# A helical minibinder against ribosomal RNA small subunit methyltransferase G

A phenylalanine sits at the centre of a helical surface on this gammaproteobacterial target, ribosomal RNA small subunit methyltransferase G. Around it, leucines and isoleucines mingle with acidic and basic side chains.

The target sequence is: MNEKNSLLTVLDAGLNELGIKLSDIDQERLLFFISLLIKWNKVYNLTAIVQPEAIIQRHLLDSLSITPYIRGKKVLDVGSGAGLPGIPCALALPAQDFTLLDSNGKKTRFMTQAVAELQMKNVEVIQSRVEDYHPKQYFDTILVRAFSSIENILLQTRHLLCAGGELLIMKGIYPSAELQNINNHVKVHKLLVPGLNEQRHLVCIKGSLDG

The starting design, a 76-residue minibinder, is: DVDDLYELLKFLFKIRQMIEKLPDGPEGKEEKKVLKKLRRKLRKKFFKTLWNDFHHHHHHHHHSHHHHDDDDDDDD

Co-folded model of the target and the binder:
């Protein structure tokens, strides 16, 4: 098997380990997304990871590992950046509506172009600070790659959650100290990301204290 | 390059849509077979182009302006 098939083999094997089925066209779209990310990264500095196999593992499969925990129709990705985890998740979950939020103009320009070229119909990109974002409808699931403490993330995002909605925070190491001051109902899932031997955890926090 | 990949992706997507619109059963079987064979060929070209973009990107980029109406990328 030549090198051209090895990237597809890595992606397909990882998807199988995660129990995620993607059509041929969606797998092609994910691999094209890698090319687009590398091209724009030369000017916009979107990621430190530029090796294609590492992007598959650390960006695509890492993002896709959380799809079993995404619930409801409306999903918000706060601080989406290069569209991670939002774009891979939205490709895997075409029946759900994703909003990719970032305050940075360079990142929202990249995401807007990527969504267009990937022909994604279930994604919108919004340039806004999270505290200034006031949509007409709230979200069932909010996704965050941790950039701050769990307490701060919860305070910044709780106004955007539906009743019964959940905040999903992607963490590396189990965040035991940060959780001690959280009064909300919390579940932590250990994530096994194919090709990574680093710890990954998903912290799921219900927005309602009574829920 | 990324522009070539984008055009190939559009063709792959369009052919998939054409296959989905064809009737199930024997009336559509021959056309589906032809379109699936075409898609498989284009998919091979997509992955060849993808590999060249990832593996030899800086080398090919410095030698030519492949995204600007240059015939050097003529693989058809």

The binder's first helix covers that phenylalanine, target Phe32, while its second runs from target Glu28 past Leu31 to Pro52. An acidic tail follows. All structures and effects on binding described here are computed predictions, and none is measured.

## The charged edges of the site

The first variant combines Lys10Ser, Arg16Leu and Arg43Met, and predicted binding falls sharply from that of the starting design. In the first helix, Lys10 originally grazes target Gln119 and Arg16 rests on target Ile25. In the second, Arg43 lies against target Asp24 and forms a salt bridge with Glu28. The variant cannot be placed reliably on the target. Removing positive charge beside an acidic patch is a plausible cause, though no single change can be blamed.

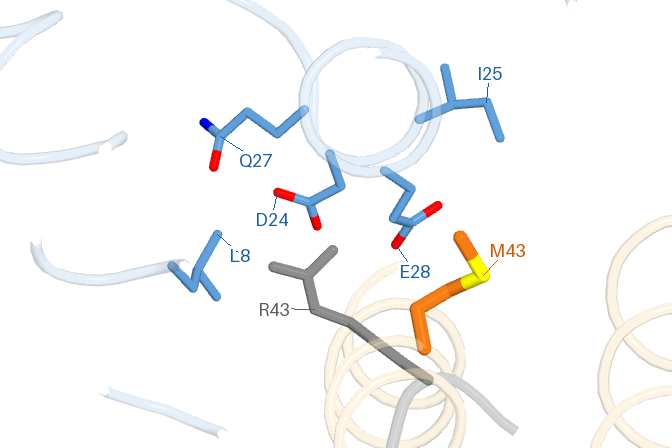
Arg43Met is laid onto the earlier design's pose, with the old side chain gray, the new one orange and target residues, including Asp24 and Glu28, blue. In every panel, a dashed line is a polar contact in that particular model; the text counts only contacts that most of the models share.

Carrying Val2Glu and Phe46Arg, the binder is predicted to be severely impaired relative to the starting design. Val2, at the start of the first helix, touches target Phe32, Ser35 and Lys39, while Phe46 in the second lies along target Glu28. Again no dependable complex emerges. Both changes put a charge in place of a nonpolar contact, and the cost of shedding water may outweigh any attraction to nearby target charges.

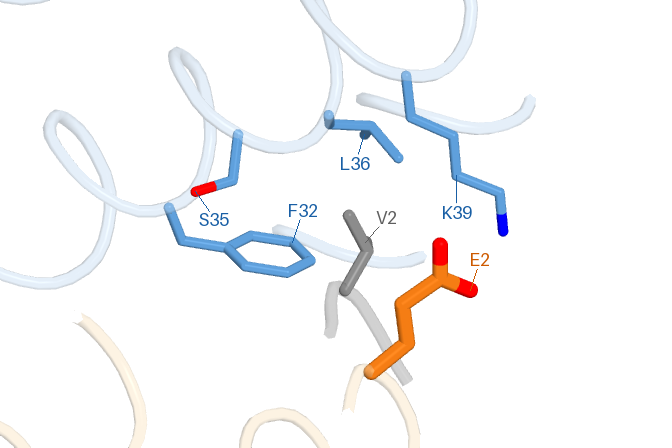
Val2Glu is laid onto the earlier design's pose beside target Phe32, Ser35, Leu36 and Lys39.

## The nonpolar surface from target Leu31 to Pro52

The modelled interaction of the Tyr6Phe, Leu9Phe and Phe54Arg variant is far weaker than that of the starting design. Beforehand, binder Tyr6 meets target Phe32 and Glu117, and binder Leu9 sits among target Glu28, Arg29 and Phe32. On the second helix, Phe54 covers target Leu7, Ile34, Ser35, Ile38 and Pro52. Arginine seems ill suited to that largely oily patch, but the variant's placement is too uncertain to show its contacts.

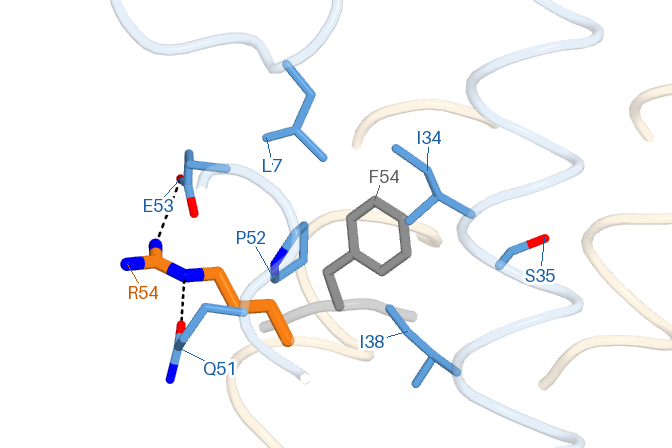
Phe54Arg is shown among target Leu7, Ile34, Ser35, Ile38 and Pro52.

With Phe13Met and Phe54Leu, predicted binding rises above that of the starting design. Met13 in the first helix keeps the ring's contacts with target Ile25 and Gln119 and adds Arg29. Binder Leu54 retains only target Ser35 and Pro52. The shrinking contacts do not explain the gain, although either new side chain might fit more easily than a rigid ring. Both changes are carried forward in the best design so far.

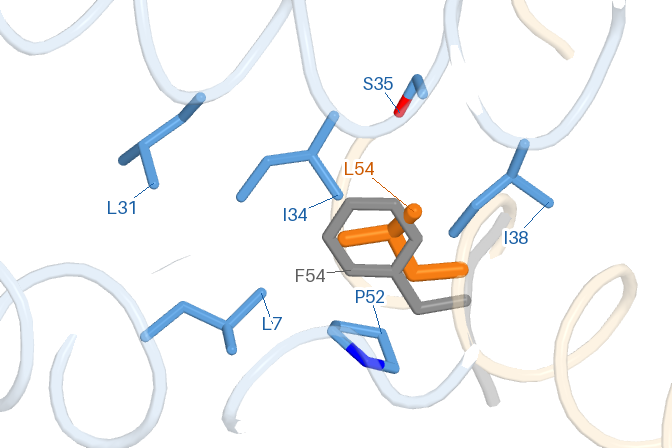
Phe54Leu is shown with target Leu7, Ile34, Ser35, Ile38 and Pro52.

A binder bearing Leu50Ile, Asp71Gln and Asp74Asn is expected to bind less well than the best design so far. Isoleucine at this second-helix position touches target Leu31, as leucine does, but the binder shifts and its Asp53 loses a hydrogen bond to target Ser35. Neither tail position has a lasting contact before or after. The altered side-chain shape or the tail's reduced charge could be responsible.

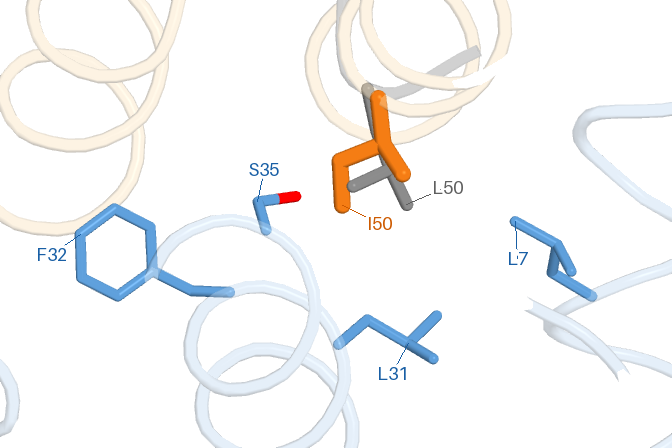
Leu50Ile is shown beside target Leu7, Leu31, Phe32 and Ser35.

## Target Phe32 and its flanks

The Leu9Phe, Arg43Ile and Asp74Glu variant loses much predicted strength against the best design so far. Isoleucine cannot preserve the salt bridge from binder Arg43 to target Glu28, and phenylalanine may crowd the space that binder Leu9 fills beside target Arg29 and Phe32. The tail's Asp74 has no regular partner to lose. With no trustworthy arrangement for the variant, both explanations remain inferences.

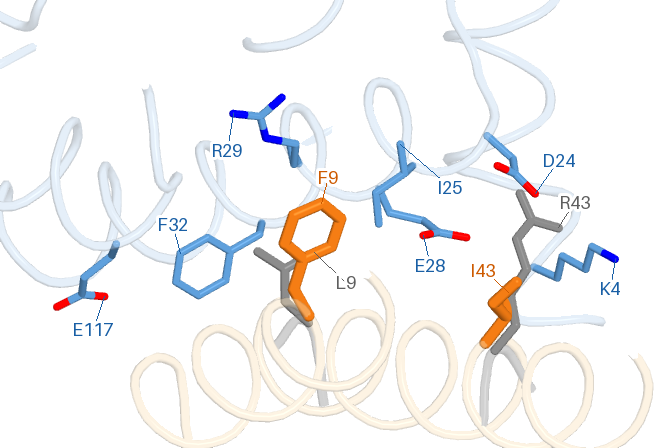
Leu9Phe and Arg43Ile are laid onto the earlier design's pose near target Asp24, Glu28, Arg29 and Phe32.

After Tyr6Arg, Phe47Leu and His55Tyr, computed binding moves upward from the best design so far. Binder Arg6 gives up tyrosine's contact with target Phe32 but forms a salt bridge with Glu117. On the second helix, Leu47 keeps target Leu8 and releases Leu31, while Tyr55 reaches target Pro52, where histidine had no stable partner. Binder His57 loses its hold on target Ile38 and Lys42. The new charge pair and ring contact may both help, and all three changes are carried forward.

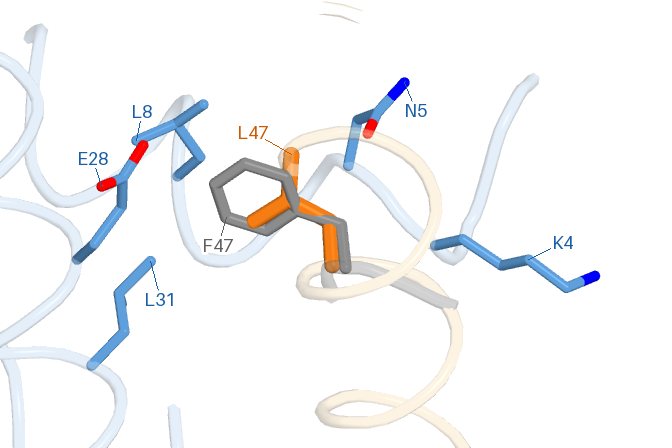
Phe47Leu is shown with target Lys4, Asn5, Leu8, Glu28 and Leu31.

Carrying Leu9Met and Leu50Asn, the binder is greatly impaired in predicted binding compared with this new best design so far. Binder Met9 keeps leucine's partners and adds target Ile25, whereas binder Asn50 lets go of target Leu31. The binder shifts, and its Arg16 and Arg39 lose their salt bridges to target Asp24. Offering a polar amide to a nonpolar partner seems the likelier problem.

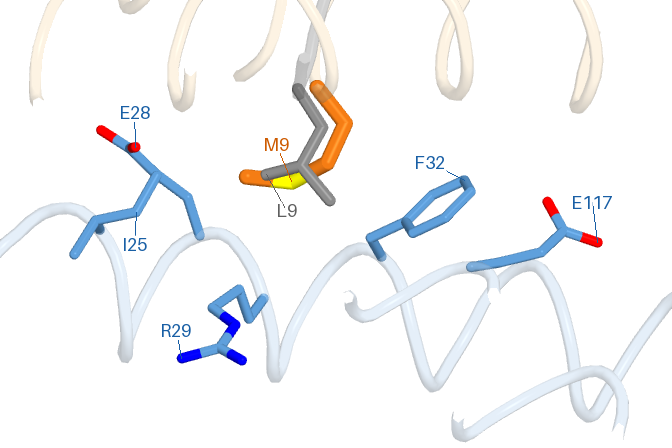
Leu9Met is shown among target Ile25, Glu28, Arg29 and Phe32.

The interaction modelled for Val2Ile, Leu9Arg and Asp74Asn is much weaker than that of the best design so far. Binder Ile2 adds target Leu36 to valine's contacts, and the tail position stays free. Binder Arg9 still touches target Phe32 and hydrogen-bonds to the backbone of Glu117, but it brings positive charge close to target Arg29. That repulsion plausibly outweighs the added contacts.

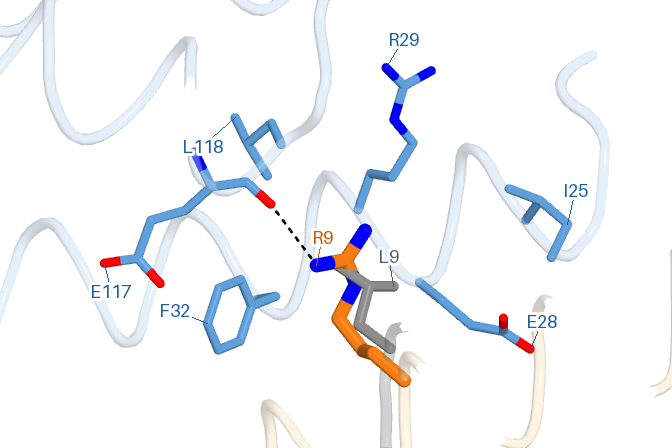
Leu9Arg is shown with target Glu28, Arg29, Phe32 and Glu117.

## The rim of the interface

With Trp51Tyr and Asp73Pro, predicted binding stays about level with the best design so far, and the changes are not kept. Trp51 on the second helix leans against target Glu3 and Lys4, while the smaller tyrosine reaches only Lys4. Tail position 73 remains unengaged. The full tryptophan ring appears dispensable here.

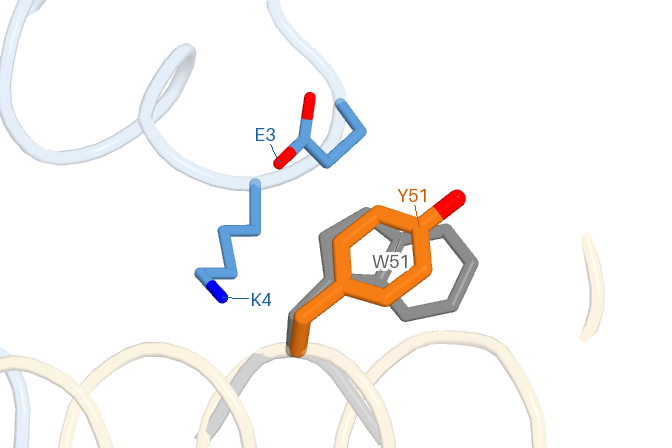
Trp51Tyr is shown beside target Glu3 and Lys4.

Bearing Arg6Leu and Asp75Glu, the binder is essentially unchanged in computed binding, so the best design so far stands. Binder Leu6 loses the salt bridge to target Glu117 but lies against both that residue and Phe32. The salt bridges to target Asp24 also disappear, while binder Met13 gains target Arg29 and Leu118. The tail change adds no contact. Nonpolar packing may be compensating for lost charge pairs.

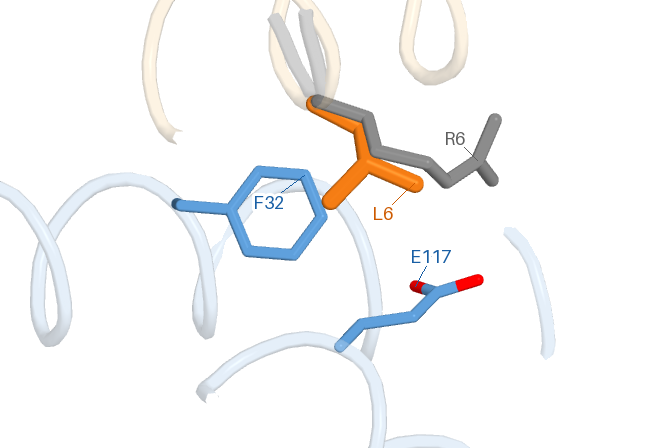
Arg6Leu is shown with target Phe32 and Glu117.

The Val2Tyr and Asp53Thr variant roughly keeps the predicted strength of the best design so far without replacing it. Binder Tyr2 retains target Ser35 and Lys39 but leaves Phe32, which binder Arg6 now touches. Thr53 on the second helix lacks aspartate's hydrogen bond to target Ser35, suggesting that this bond is not essential.

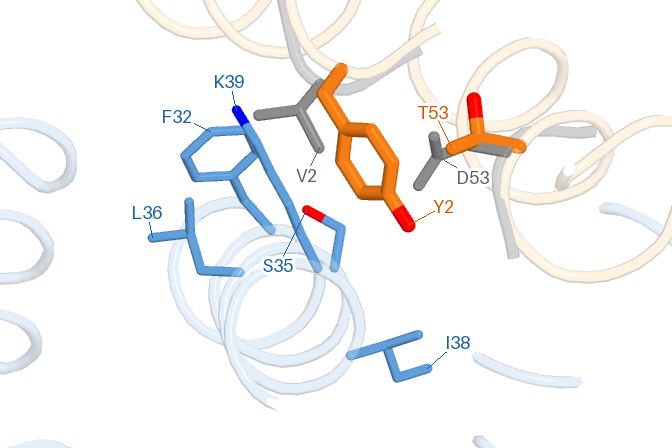
Val2Tyr and Asp53Thr are shown near target Phe32, Ser35 and Lys39.

After Leu47Ser, Trp51Tyr and His57Tyr, modelled binding moves neither clearly up nor down, and the best design so far is retained. Binder Ser47 still touches target Leu8 and adds a hydrogen bond to its backbone. The ring at binder position 51 trades target Glu3 and Lys4 for Leu7 and Pro52. Where binder His57 only brushes target Lys42, tyrosine contacts Ile38, Lys42 and Val50 and hydrogen-bonds to Asn41. Losses elsewhere, at target Ser35, Glu117 and Gln119, may offset these additions.

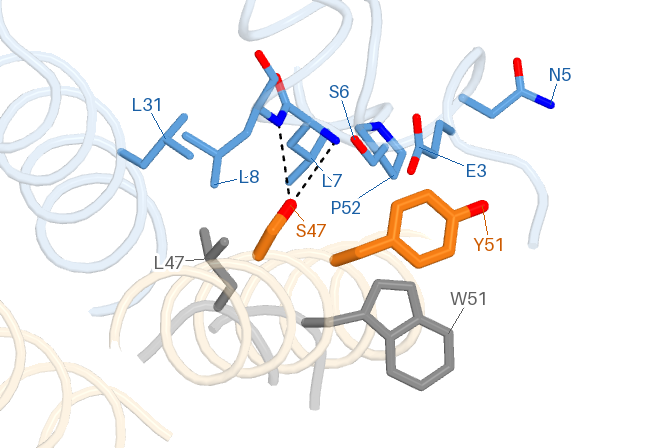
Leu47Ser and Trp51Tyr are shown with target Glu3, Leu7, Leu8 and Pro52.

With Leu54Val, Asp74Arg and Asp76Ser, the binder is expected to bind about as well as the best design so far, which stays in place. Binder Leu54 by now touches target Ile34, Ser35 and Pro52, and valine exchanges Ile34 for Ile38. Neither tail position engages the target. The patch seems to accept either aliphatic shape.

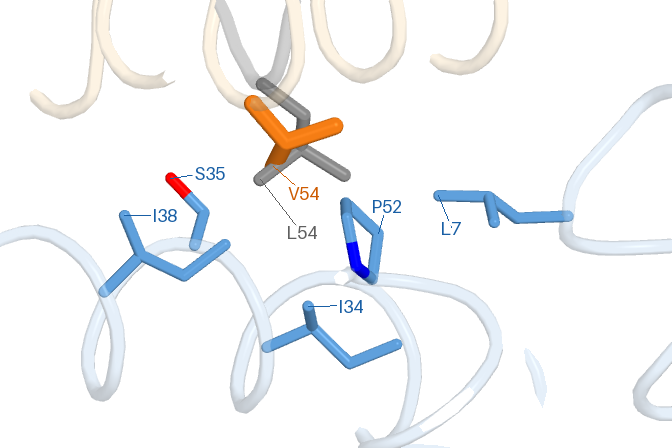
Leu54Val is shown among target Ile34, Ser35, Ile38 and Pro52.

## Along the target helix from Asp24 to Ser35

The Leu9Ile, Met13Tyr and Asn52Asp variant about matches the computed strength of the best design so far and is not adopted. Binder Ile9 keeps target Glu28 and Phe32 but loses Arg29. Binder Tyr13 picks up that arginine in place of target Gln119 and stays on Ile25, so the two changes may compensate for each other. Position 52 on the second helix has no persistent contact in either form.

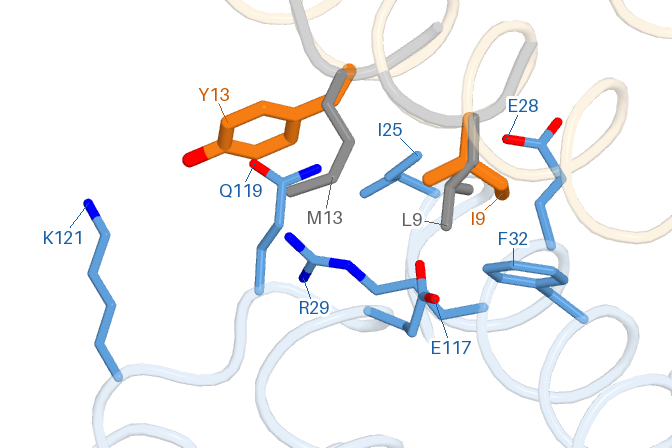
Leu9Ile and Met13Tyr are shown with target Ile25, Glu28, Arg29, Phe32 and Gln119.

Following Leu5Phe and Leu50Arg, predicted binding drops far below that of the best design so far. Phe5 in the first helix keeps leucine's contact with target Phe32 and adds Ser35. Binder Arg50, however, abandons target Leu31 and only skims Lys4. The binder moves, losing its salt bridges to target Asp24 and its hydrogen bond to Ser35. As with asparagine, the lost nonpolar contact at binder position 50 is the likelier cause.

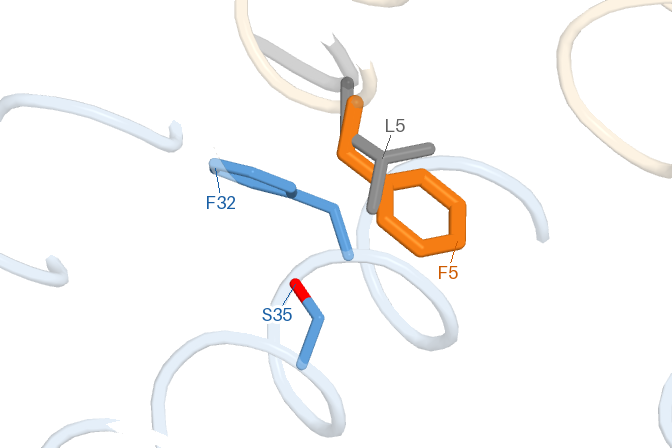
Leu5Phe is shown beside target Phe32 and Ser35.

Carrying Arg16Gln, Leu50Val and Asp75Ala, the binder is about unchanged in predicted binding and does not displace the best design so far. Binder Gln16 loses arginine's contact with target Ile25 and its salt bridge to Asp24. Binder Arg39 also releases that aspartate, but binder Arg43 pairs with it instead. The tail position stays free, and binder Val50 maintains the contact with target Leu31. Since valine branches near the backbone as isoleucine does, branching alone cannot explain the earlier Leu50Ile variant.

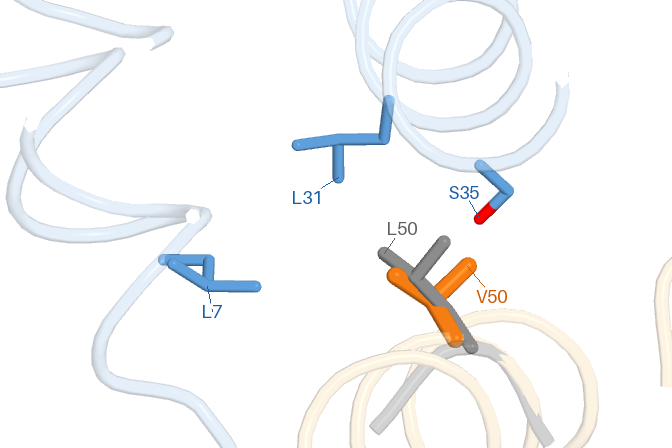
Leu50Val is shown with target Leu7, Leu31 and Ser35.

## The interface as a whole

The best design overall carries Tyr6Arg, Phe13Met, Phe47Leu, Phe54Leu and His55Tyr. It is predicted to bind far better than the starting design, and its interface is modelled with confidence.

Its sequence is: DVDDLRELLKFLMKIRQMIEKLPDGPEGKEEKKVLKKLRRKLRKKFLKTLWNDLYHHHHHHHHSHHHHDDDDDDDD

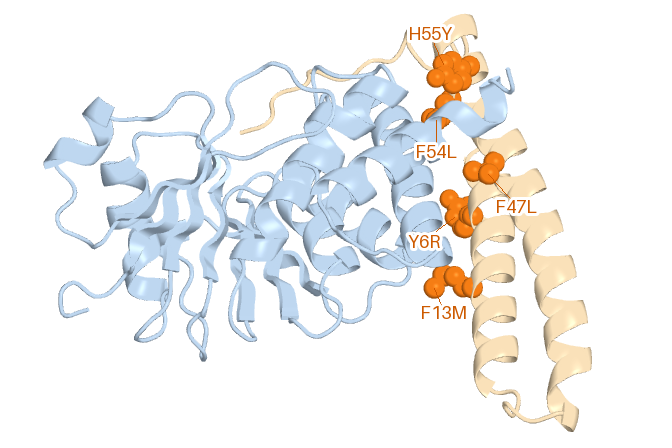
The final complex is shown with the target pale blue, the binder pale orange and the side chains that differ from the start as orange spheres.

Because every variant combines changes, preferences at single positions are inferred. The predictions favor a nonpolar centre, with binder Val2, Leu5, Leu9 and Phe46 around target Phe32 and binder Leu50 against target Leu31. Leucine or isoleucine suits binder position 9, and leucine or valine suits positions 50 and 54. Methionine or tyrosine serves at binder position 13, beside target Ile25, and binder Tyr55 adds cover over target Pro52.

Around this centre, the predictions favor arginines at binder positions 39 and 43, facing target Asp24 and Glu28, and either arginine or leucine at position 6, near target Glu117. Binder positions 16, 47, 51, 53 and 57 allow some latitude, and the tail offers no lasting contact. The choices to avoid are those that accompany large predicted losses: asparagine or arginine at binder position 50, arginine or phenylalanine at 9, a nonpolar replacement for Arg43, and the charged residues tried at 2, 46 and 54.